# Single and Paired Mutations in a Two-Helix Binder for Hemerythrin

The target is hemerythrin from Burkholderiales, in the sequence used here: MNTVEWSDALLLDFEPMDTVHREFVDLLALAQTAPDDALATTWRAVVAHTVRHFGSEDDWMRKTRFASAENHILQHRVVLNVLREGLVMAEAGRLAEVRDMAGELAVWFAKHTQSLDAALALHMRREPAGISAGAGGGATRQTAGGHTAQARY

The binder begins as this 65-residue minibinder: MSESEKYRLNALEILKLLIAYFDIHEELVSSDDDDDDSDDDDDKKEKKHRVYKALNKYANEYDSD

This is the structural model for those sequences.
Amino acid sequence: MNTVEWSDALLLDFEPMDTVHREFVDLLALAQTAPDDALATTWRAVVAHTVRHFGSEDDWMRKTRFASAENHILQHRVVLNVLREGLVMAEAGRLAEVRDMAGELAVWFAKHTQSLDAALALHMRREPAGISAGAGGGATRQTAGGHTAQARY
Amino acid sequence: MSESEKYRLNALEILKLLIAYFDIHEELVSSDDDDDDSDDDDDKKEKKHRVYKALNKYANEYDSD
């Protein structure tokens, strides 16, 4: 069973992601070590957090037309379904399997953050309006580059 | 033992498959220098594609409406 724990190697230098990523890992670790009678409740919190976490990232990718969104969103959908099945398993008393699932999720999460999320974080840092507003608002065409102050000429 | 039973993967198996997808991709990228090798590299590309399709099928089954 892989132990779940946060590592600074997961930081992407993009505050909205780093915050929710740390919360995700901490919840997963809490679930992995939760008492038997608290595991299902804790896992439900993991599921709820992840719905919000992935939903926000998926929304960012769609609104900024991130080129690599398709595979990234697929992984989010797969993992959410895995987590939901884990809740069923926890409620059925298959607790050791759920703790193993938490460990495997941490393995997946490290690979996902260091590849797909890293690319998304870099993309979002270069898109000034990417999180706050529709970056594609027609300003981009032909003017090339800046939108306001200095952009254009 | 029925072949159809082997197509129903549980959640833990799906998660391991998702992890394997990264490993296959990483291996393809890092060994592409001598590309040509033989069947081995083509087998890995086909396996990666089958894994992707299985993940997509799983995701769609739970995204029912």

Structures and outcomes alike are computed, not measured: each effect reported below rests on how a structure prediction model scores the interface.

## Y62->K

The first round changes one residue near the end of the binder's helix 2, and the starting design serves as the incumbent. A look at Y62->K gives a predicted call of enhanced binding. In the starting design, Y62 lies against N81 and E85 of the target. K62 keeps both neighbors and adds a salt bridge to E85, while the binder's D63 gains an H-bond to the target's N81. The likely benefit is charge: a positive side chain now faces an acidic residue that tyrosine could touch but not neutralize. K62 is carried forward.

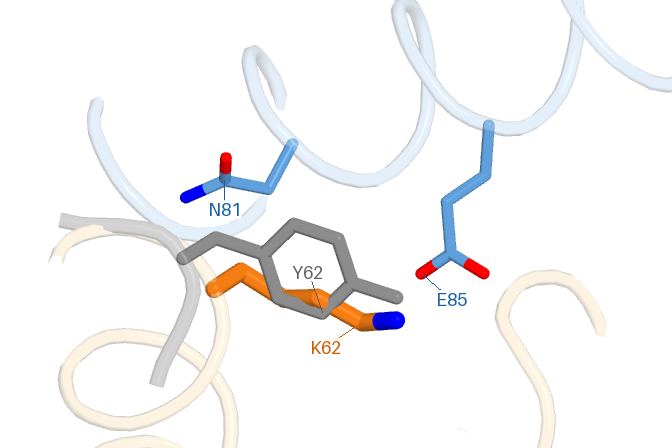
Close-up of Y62->K with target residues N81 and E85; the old side chain is gray, the new one orange and the target's residues blue. Throughout, dashed lines are the polar contacts of just the one model drawn; only those that persist from model to model count as bonds in the text.

## Y52->I

This round turns to the first half of helix 2, where the binder's Y52 rests on the target's L74. Incorporating Y52->I is predicted to reduce affinity. I52 holds no lasting contact with the target, and F22, on the binder's other helix, loses its contact with L116. Isoleucine is greasy enough for a leucine neighbor, so the problem is more plausibly its smaller size and missing ring. The incumbent keeps Y52.

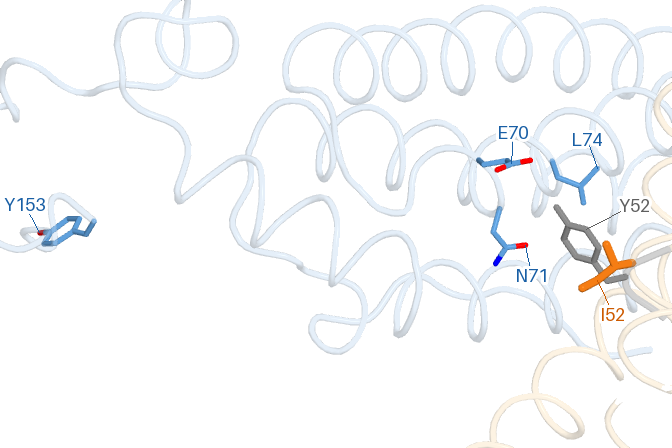
Close-up of Y52->I with target residues E70, N71, L74 and Y153.

## L55->M

One turn further along helix 2, the binder's L55 sits against V78 of the target. After L55->M, the binder likely binds more loosely, by the model's estimate. The contacts do not explain this. M55 still touches V78 and reaches L74 as well, and three other binder residues gain neighbors: I14 meets V78, F22 meets S115 and Y52 meets N71. A longer list of contacts evidently does not guarantee a better predicted interface. L55 stays.

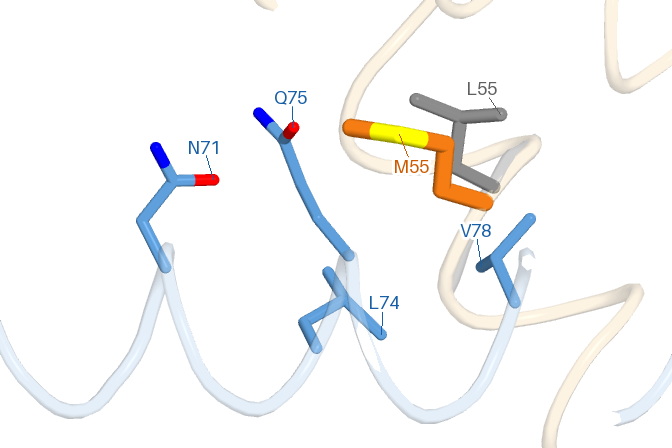
Close-up of L55->M with target residues N71, L74, Q75 and V78.

## Y52->F with Y58->L

Two tyrosines of helix 2 change together here. With Y52->F and Y58->L both in place, the predicted call is a large reduction in binding. In the incumbent, Y52 covers L74, while Y58 is far more connected: it packs among V78, N81, V82 and E85, and its side chain H-bonds to E85 and to the backbone of V82. The model no longer places either new side chain with confidence, so there are no new contacts to interpret. Leucine cannot make Y58's H-bonds, which may contribute, but the pair does not show which mutation does the harm. Both are dropped.

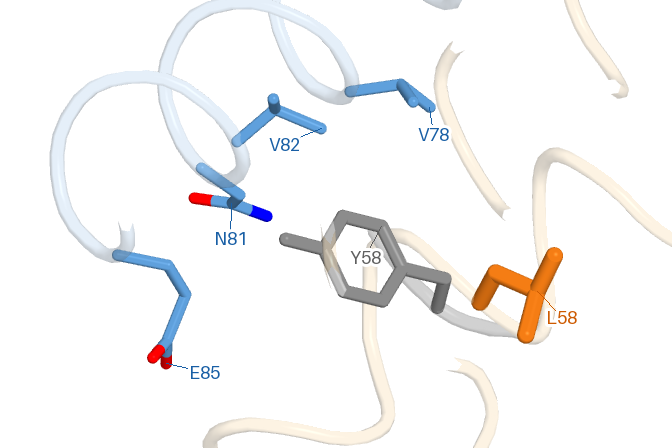
Close-up of Y58->L with target residues V78, N81, V82 and E85.

## Y58->H

The same helix 2 position is now tested alone. Incorporating Y58->H is predicted to reduce affinity by a wide margin. H58 retains only weak contact with V78, N81 and E85, and both of the tyrosine's H-bonds are gone. Its neighbors suffer too: A59 and N60 lose their contacts with the target's R77, and K62 no longer packs against E85. New contacts from Y21 to N71 and from F22 to S115 do not make up for this. Histidine is polar and aromatic but smaller than tyrosine, and is probably too short to fill the site. The incumbent is unchanged.

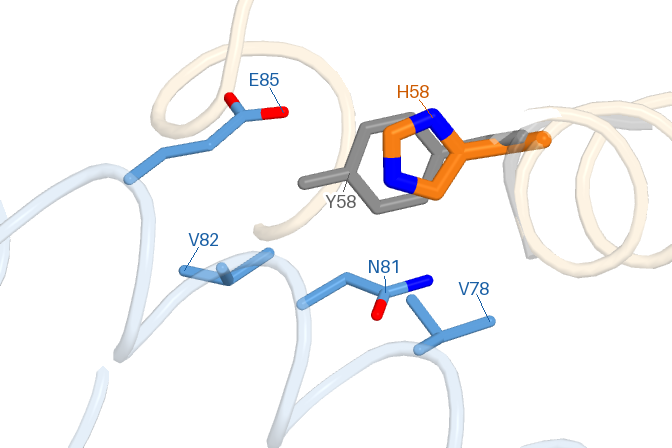
Close-up of Y58->H with target residues V78, N81, V82 and E85.

## F22->Q with H25->L

Attention moves to the latter part of helix 1. After F22->Q and H25->L together, the binder is expected to bind more loosely. F22 of the incumbent lies among Q75, K111, H112, L116 and Y153 of the target, and H25 also touches Y153. Q22 exchanges that broad packing for H-bonds to Q75 and S115, while L25 finds no stable partner. The lost aromatic surface is a reasonable suspect, though the two mutations cannot be separated. Neither is kept.

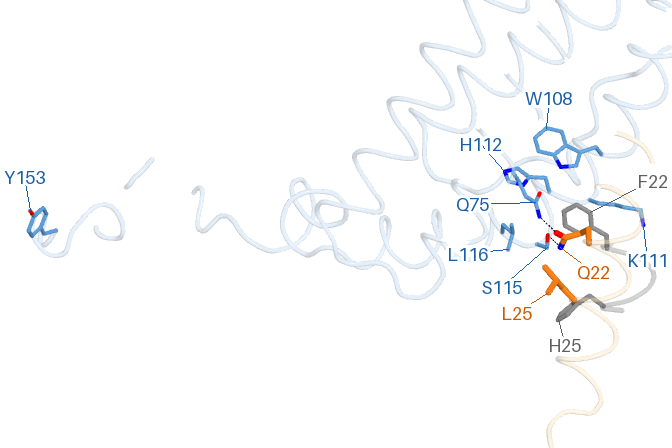
Close-up of F22->Q and H25->L with target residues Q75, W108, K111, H112, S115, L116 and Y153.

## Y58->F

Phenylalanine keeps the ring of Y58 but removes its hydroxyl group. The predicted call for Y58->F is reduced binding. F58 still packs on V78, N81 and V82, but it loses E85 and both H-bonds. The disturbance spreads along helix 2: K62 stops packing on E85, and D63 loses its salt bridge to R77 and its H-bond to N81. The polar contacts lost at and around this position probably account for the drop. Y58 remains.

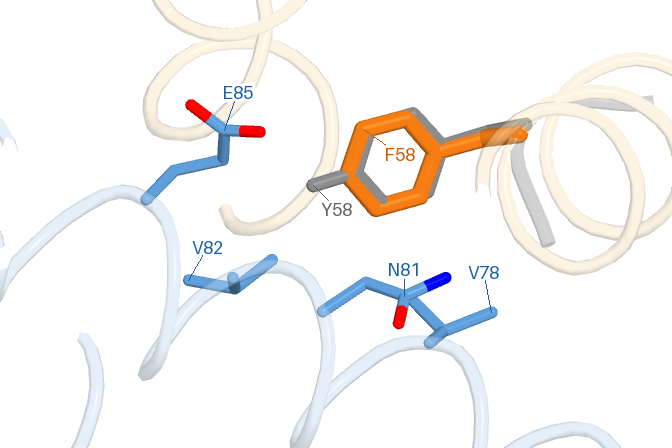
Close-up of Y58->F with target residues V78, N81, V82 and E85.

## K16->E with F22->W

This round pairs a charge reversal in the middle of helix 1 with a larger aromatic residue further along it. Incorporating K16->E and F22->W is predicted to reduce affinity. K16 lies beside the target's E104, so E16 brings two negative charges together, an unfavorable match. W22 settles well by comparison, packing on Q75, K111, S115 and L116 and H-bonding to Q75. The binder's L12 loses D100 and E104, and L15 loses W108. The charge clash is a plausible cause, but tryptophan's own effect stays hidden. The incumbent stands.

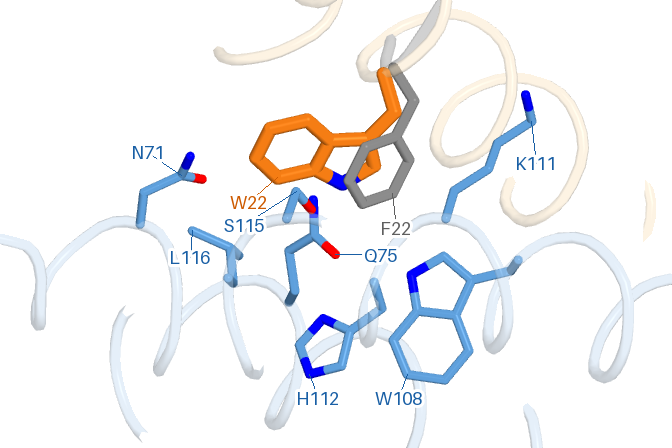
Close-up of F22->W with target residues N71, Q75, W108, K111, H112, S115 and L116.

## A11->E

Near the start of helix 1, the binder's small A11 touches V82 and E85. After A11->E, the binder likely binds about as before, in the model's view. E11 keeps those neighbors and reaches M89, but its negative charge sits close to that of E85. K16 forms a salt bridge with E104, whereas Y58 loses its contact and H-bond with E85. Gains and losses may roughly cancel. With no predicted advantage, the mutation is not carried forward.

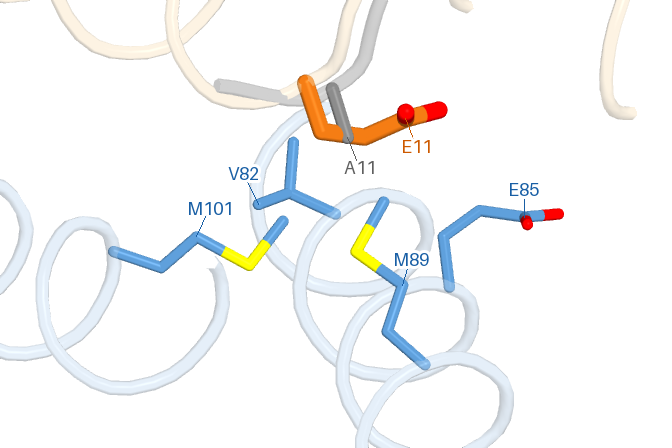
Close-up of A11->E with target residues V82, E85, M89 and M101.

## F22->D

Position 22 is changed alone this time. The predicted call for F22->D is a large reduction in binding. D22 makes only faint contact with Q75 and K111, and the incumbent's packing on H112, L116 and Y153 disappears. Aspartate could in principle attract the positively charged K111, but no salt bridge forms. A short, charged side chain is probably a poor replacement for a ring in a site lined largely by bulky residues. F22 returns.

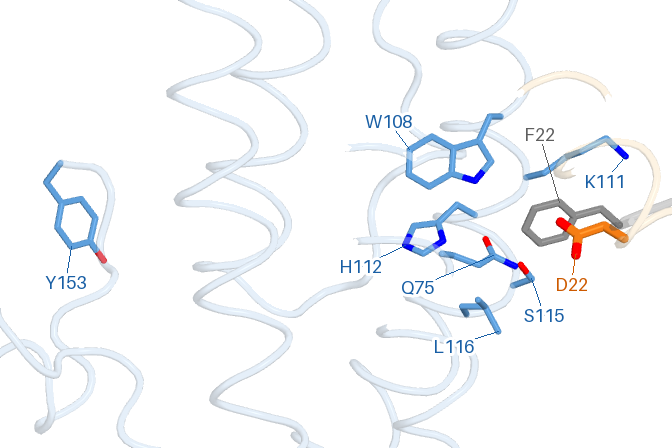
Close-up of F22->D with target residues Q75, W108, K111, H112, S115, L116 and Y153.

## A11->N with Y52->F

Here one residue changes on each helix. Incorporating A11->N and Y52->F is predicted to reduce affinity greatly. The local contacts do not foretell this: N11 keeps V82 and E85 and adds M101, while F52 keeps L74 and adds E70 and N71. Elsewhere, L12 loses M101, L15 loses W108, and Y58 loses its H-bond to the backbone of V82. That last loss may matter, but the size of the drop remains largely unexplained, and neither mutation can be singled out. The incumbent holds.

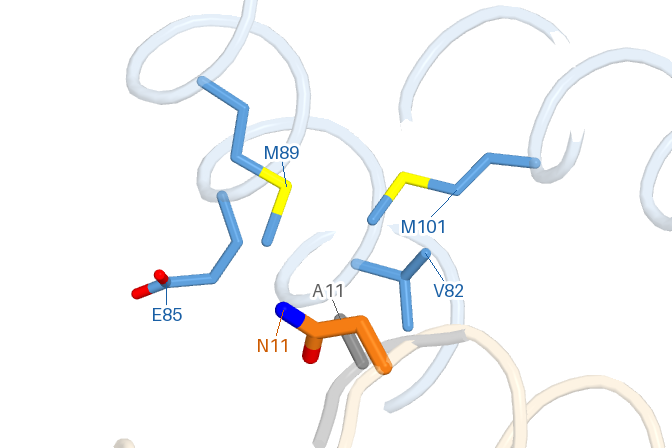
Close-up of A11->N with target residues V82, E85, M89 and M101.

## L18->A with F22->H

Two helix 1 residues, one turn apart, change together. After L18->A and F22->H, the binder likely binds tighter, according to the prediction. A18 has only slight contact with Q75 and W108, where L18 packed firmly. H22 keeps Q75, K111, H112 and L116, adds W108, and H-bonds to H112. Nearby, the binder's Y21 now packs on N71 and Q75 and H-bonds to N71. Histidine may suit this site because it combines a ring with polarity, although the share owed to L18->A is unknown. Both mutations enter the incumbent.

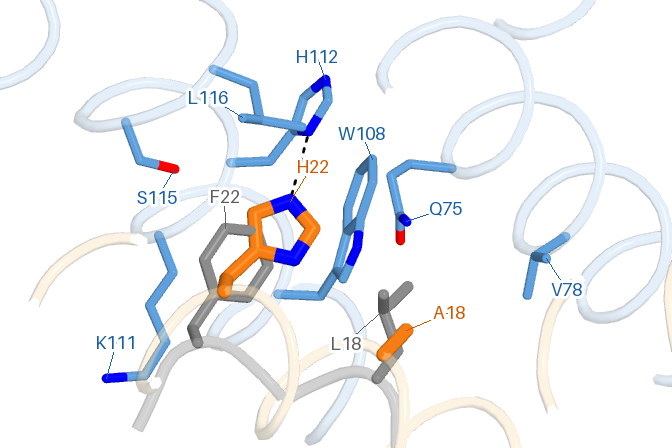
Close-up of F22->H and L18->A with target residues Q75, V78, W108, K111, H112, S115 and L116.

## Y58->W

Position 58 is revisited against the new incumbent. The predicted call for Y58->W is no real change in binding. W58 packs on V78, N81 and V82 but gives up E85 and both H-bonds, and A59 loses R77. Phenylalanine loses the same direct contacts, yet there D63 also lets go of the target, which is not seen here. Tryptophan's larger surface may offset the missing H-bonds. Y58 is retained.

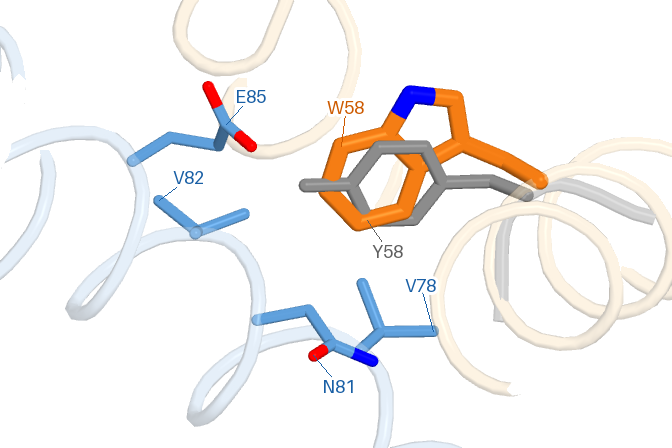
Close-up of Y58->W with target residues V78, N81, V82 and E85.

## Y21->W with N56->E

This pair spans both helices. Incorporating Y21->W and N56->E is not expected to alter affinity noticeably. W21 still packs on N71 and gains L116, but loses Q75 and the H-bond to N71. E56 keeps N56's contact with L74, and the binder's Y52 gains an H-bond to E70. These modest exchanges may balance, though a paired test could also conceal opposing effects. The incumbent is unchanged.

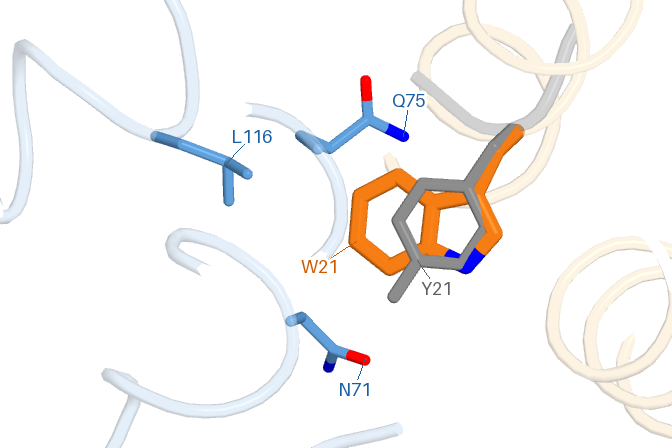
Close-up of Y21->W with target residues N71, Q75 and L116.

## V29->R with A59->V

V29, at the far end of helix 1, has no stable target contact, while A59 on helix 2 touches R77. After V29->R and A59->V, the binder likely binds as before, on the model's reckoning. R29 also finds no partner. V59 is slightly larger and reaches L74 and V78 as well as R77, but N60 loses its H-bond to R77. Added packing may be paid for by that lost polar contact. Neither mutation is adopted.

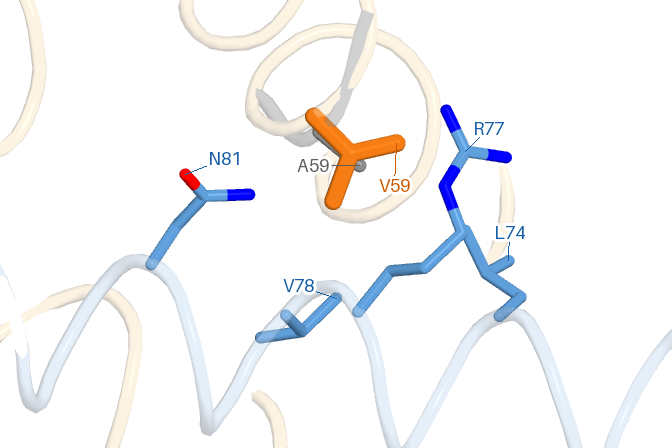
Close-up of A59->V with target residues L74, R77, V78 and N81.

## L55->I

Isoleucine has the same atoms as leucine but a different branching pattern. The predicted call for L55->I is reduced binding. I55 keeps V78 and adds L74, while A59 loses its contact with R77. That loss is a weak explanation, since Y58->W shows it too without a predicted penalty. The contacts leave the result mostly unexplained, and L55 stays in place.

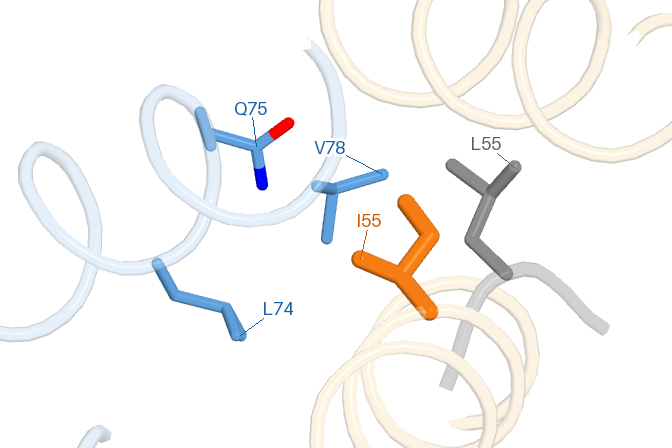
Close-up of L55->I with target residues L74, Q75 and V78.

## The best design

The overall best is the incumbent set by L18->A with F22->H, which also carries Y62->K. It is predicted to be far better than the starting design, and its modelled interface is a confident one. Its sequence is: MSESEKYRLNALEILKLAIAYHDIHEELVSSDDDDDDSDDDDDKKEKKHRVYKALNKYANEKDSD

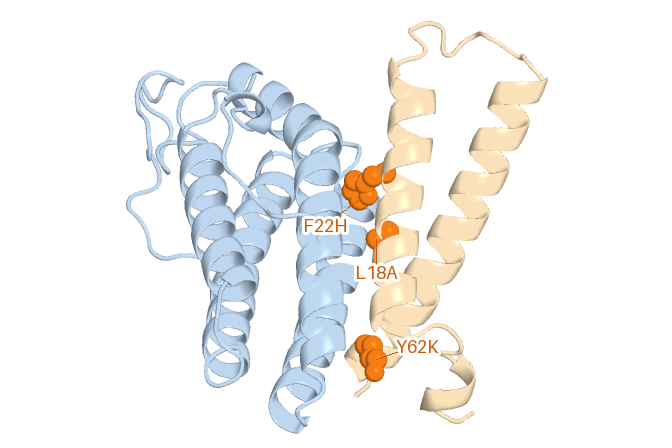
The whole final complex, with the target in pale blue, the binder in pale orange and the side chains that differ from the start as orange spheres.

## What this target wants from a binder

The predictions favor a two-helix binder that matches a mixed surface, with greasy patches bordered by charge. On helix 2, position 58 carries much of the interface. It wants a large aromatic side chain: tyrosine and tryptophan rank about equally, phenylalanine is worse, and histidine is much worse. Leucine also fails badly there, but only alongside Y52->F. Position 52 favors tyrosine over isoleucine. Phenylalanine appears there only in two poor pairs, so its own effect is unknown. Position 55 favors leucine over both methionine and isoleucine, even though each gains contacts.

On helix 1, position 22 needs a ring, and the best result comes from histidine, tested together with L18->A. Aspartate is the clearest choice to avoid; glutamine and tryptophan rank worse only in pairs, so the verdict on them is less certain.

Charge should complement the target. Lysine at position 62 suits E85, and D63 pairs with R77. Lysine at position 16 suits E104, while glutamate there is best avoided, with the caveat that it was tested beside F22->W. Position 11 tolerates glutamate but gains nothing from it. The broader lesson is to judge a mutation by the quality of its contacts and by what its neighbors lose, because a longer contact list alone does not predict a better binder.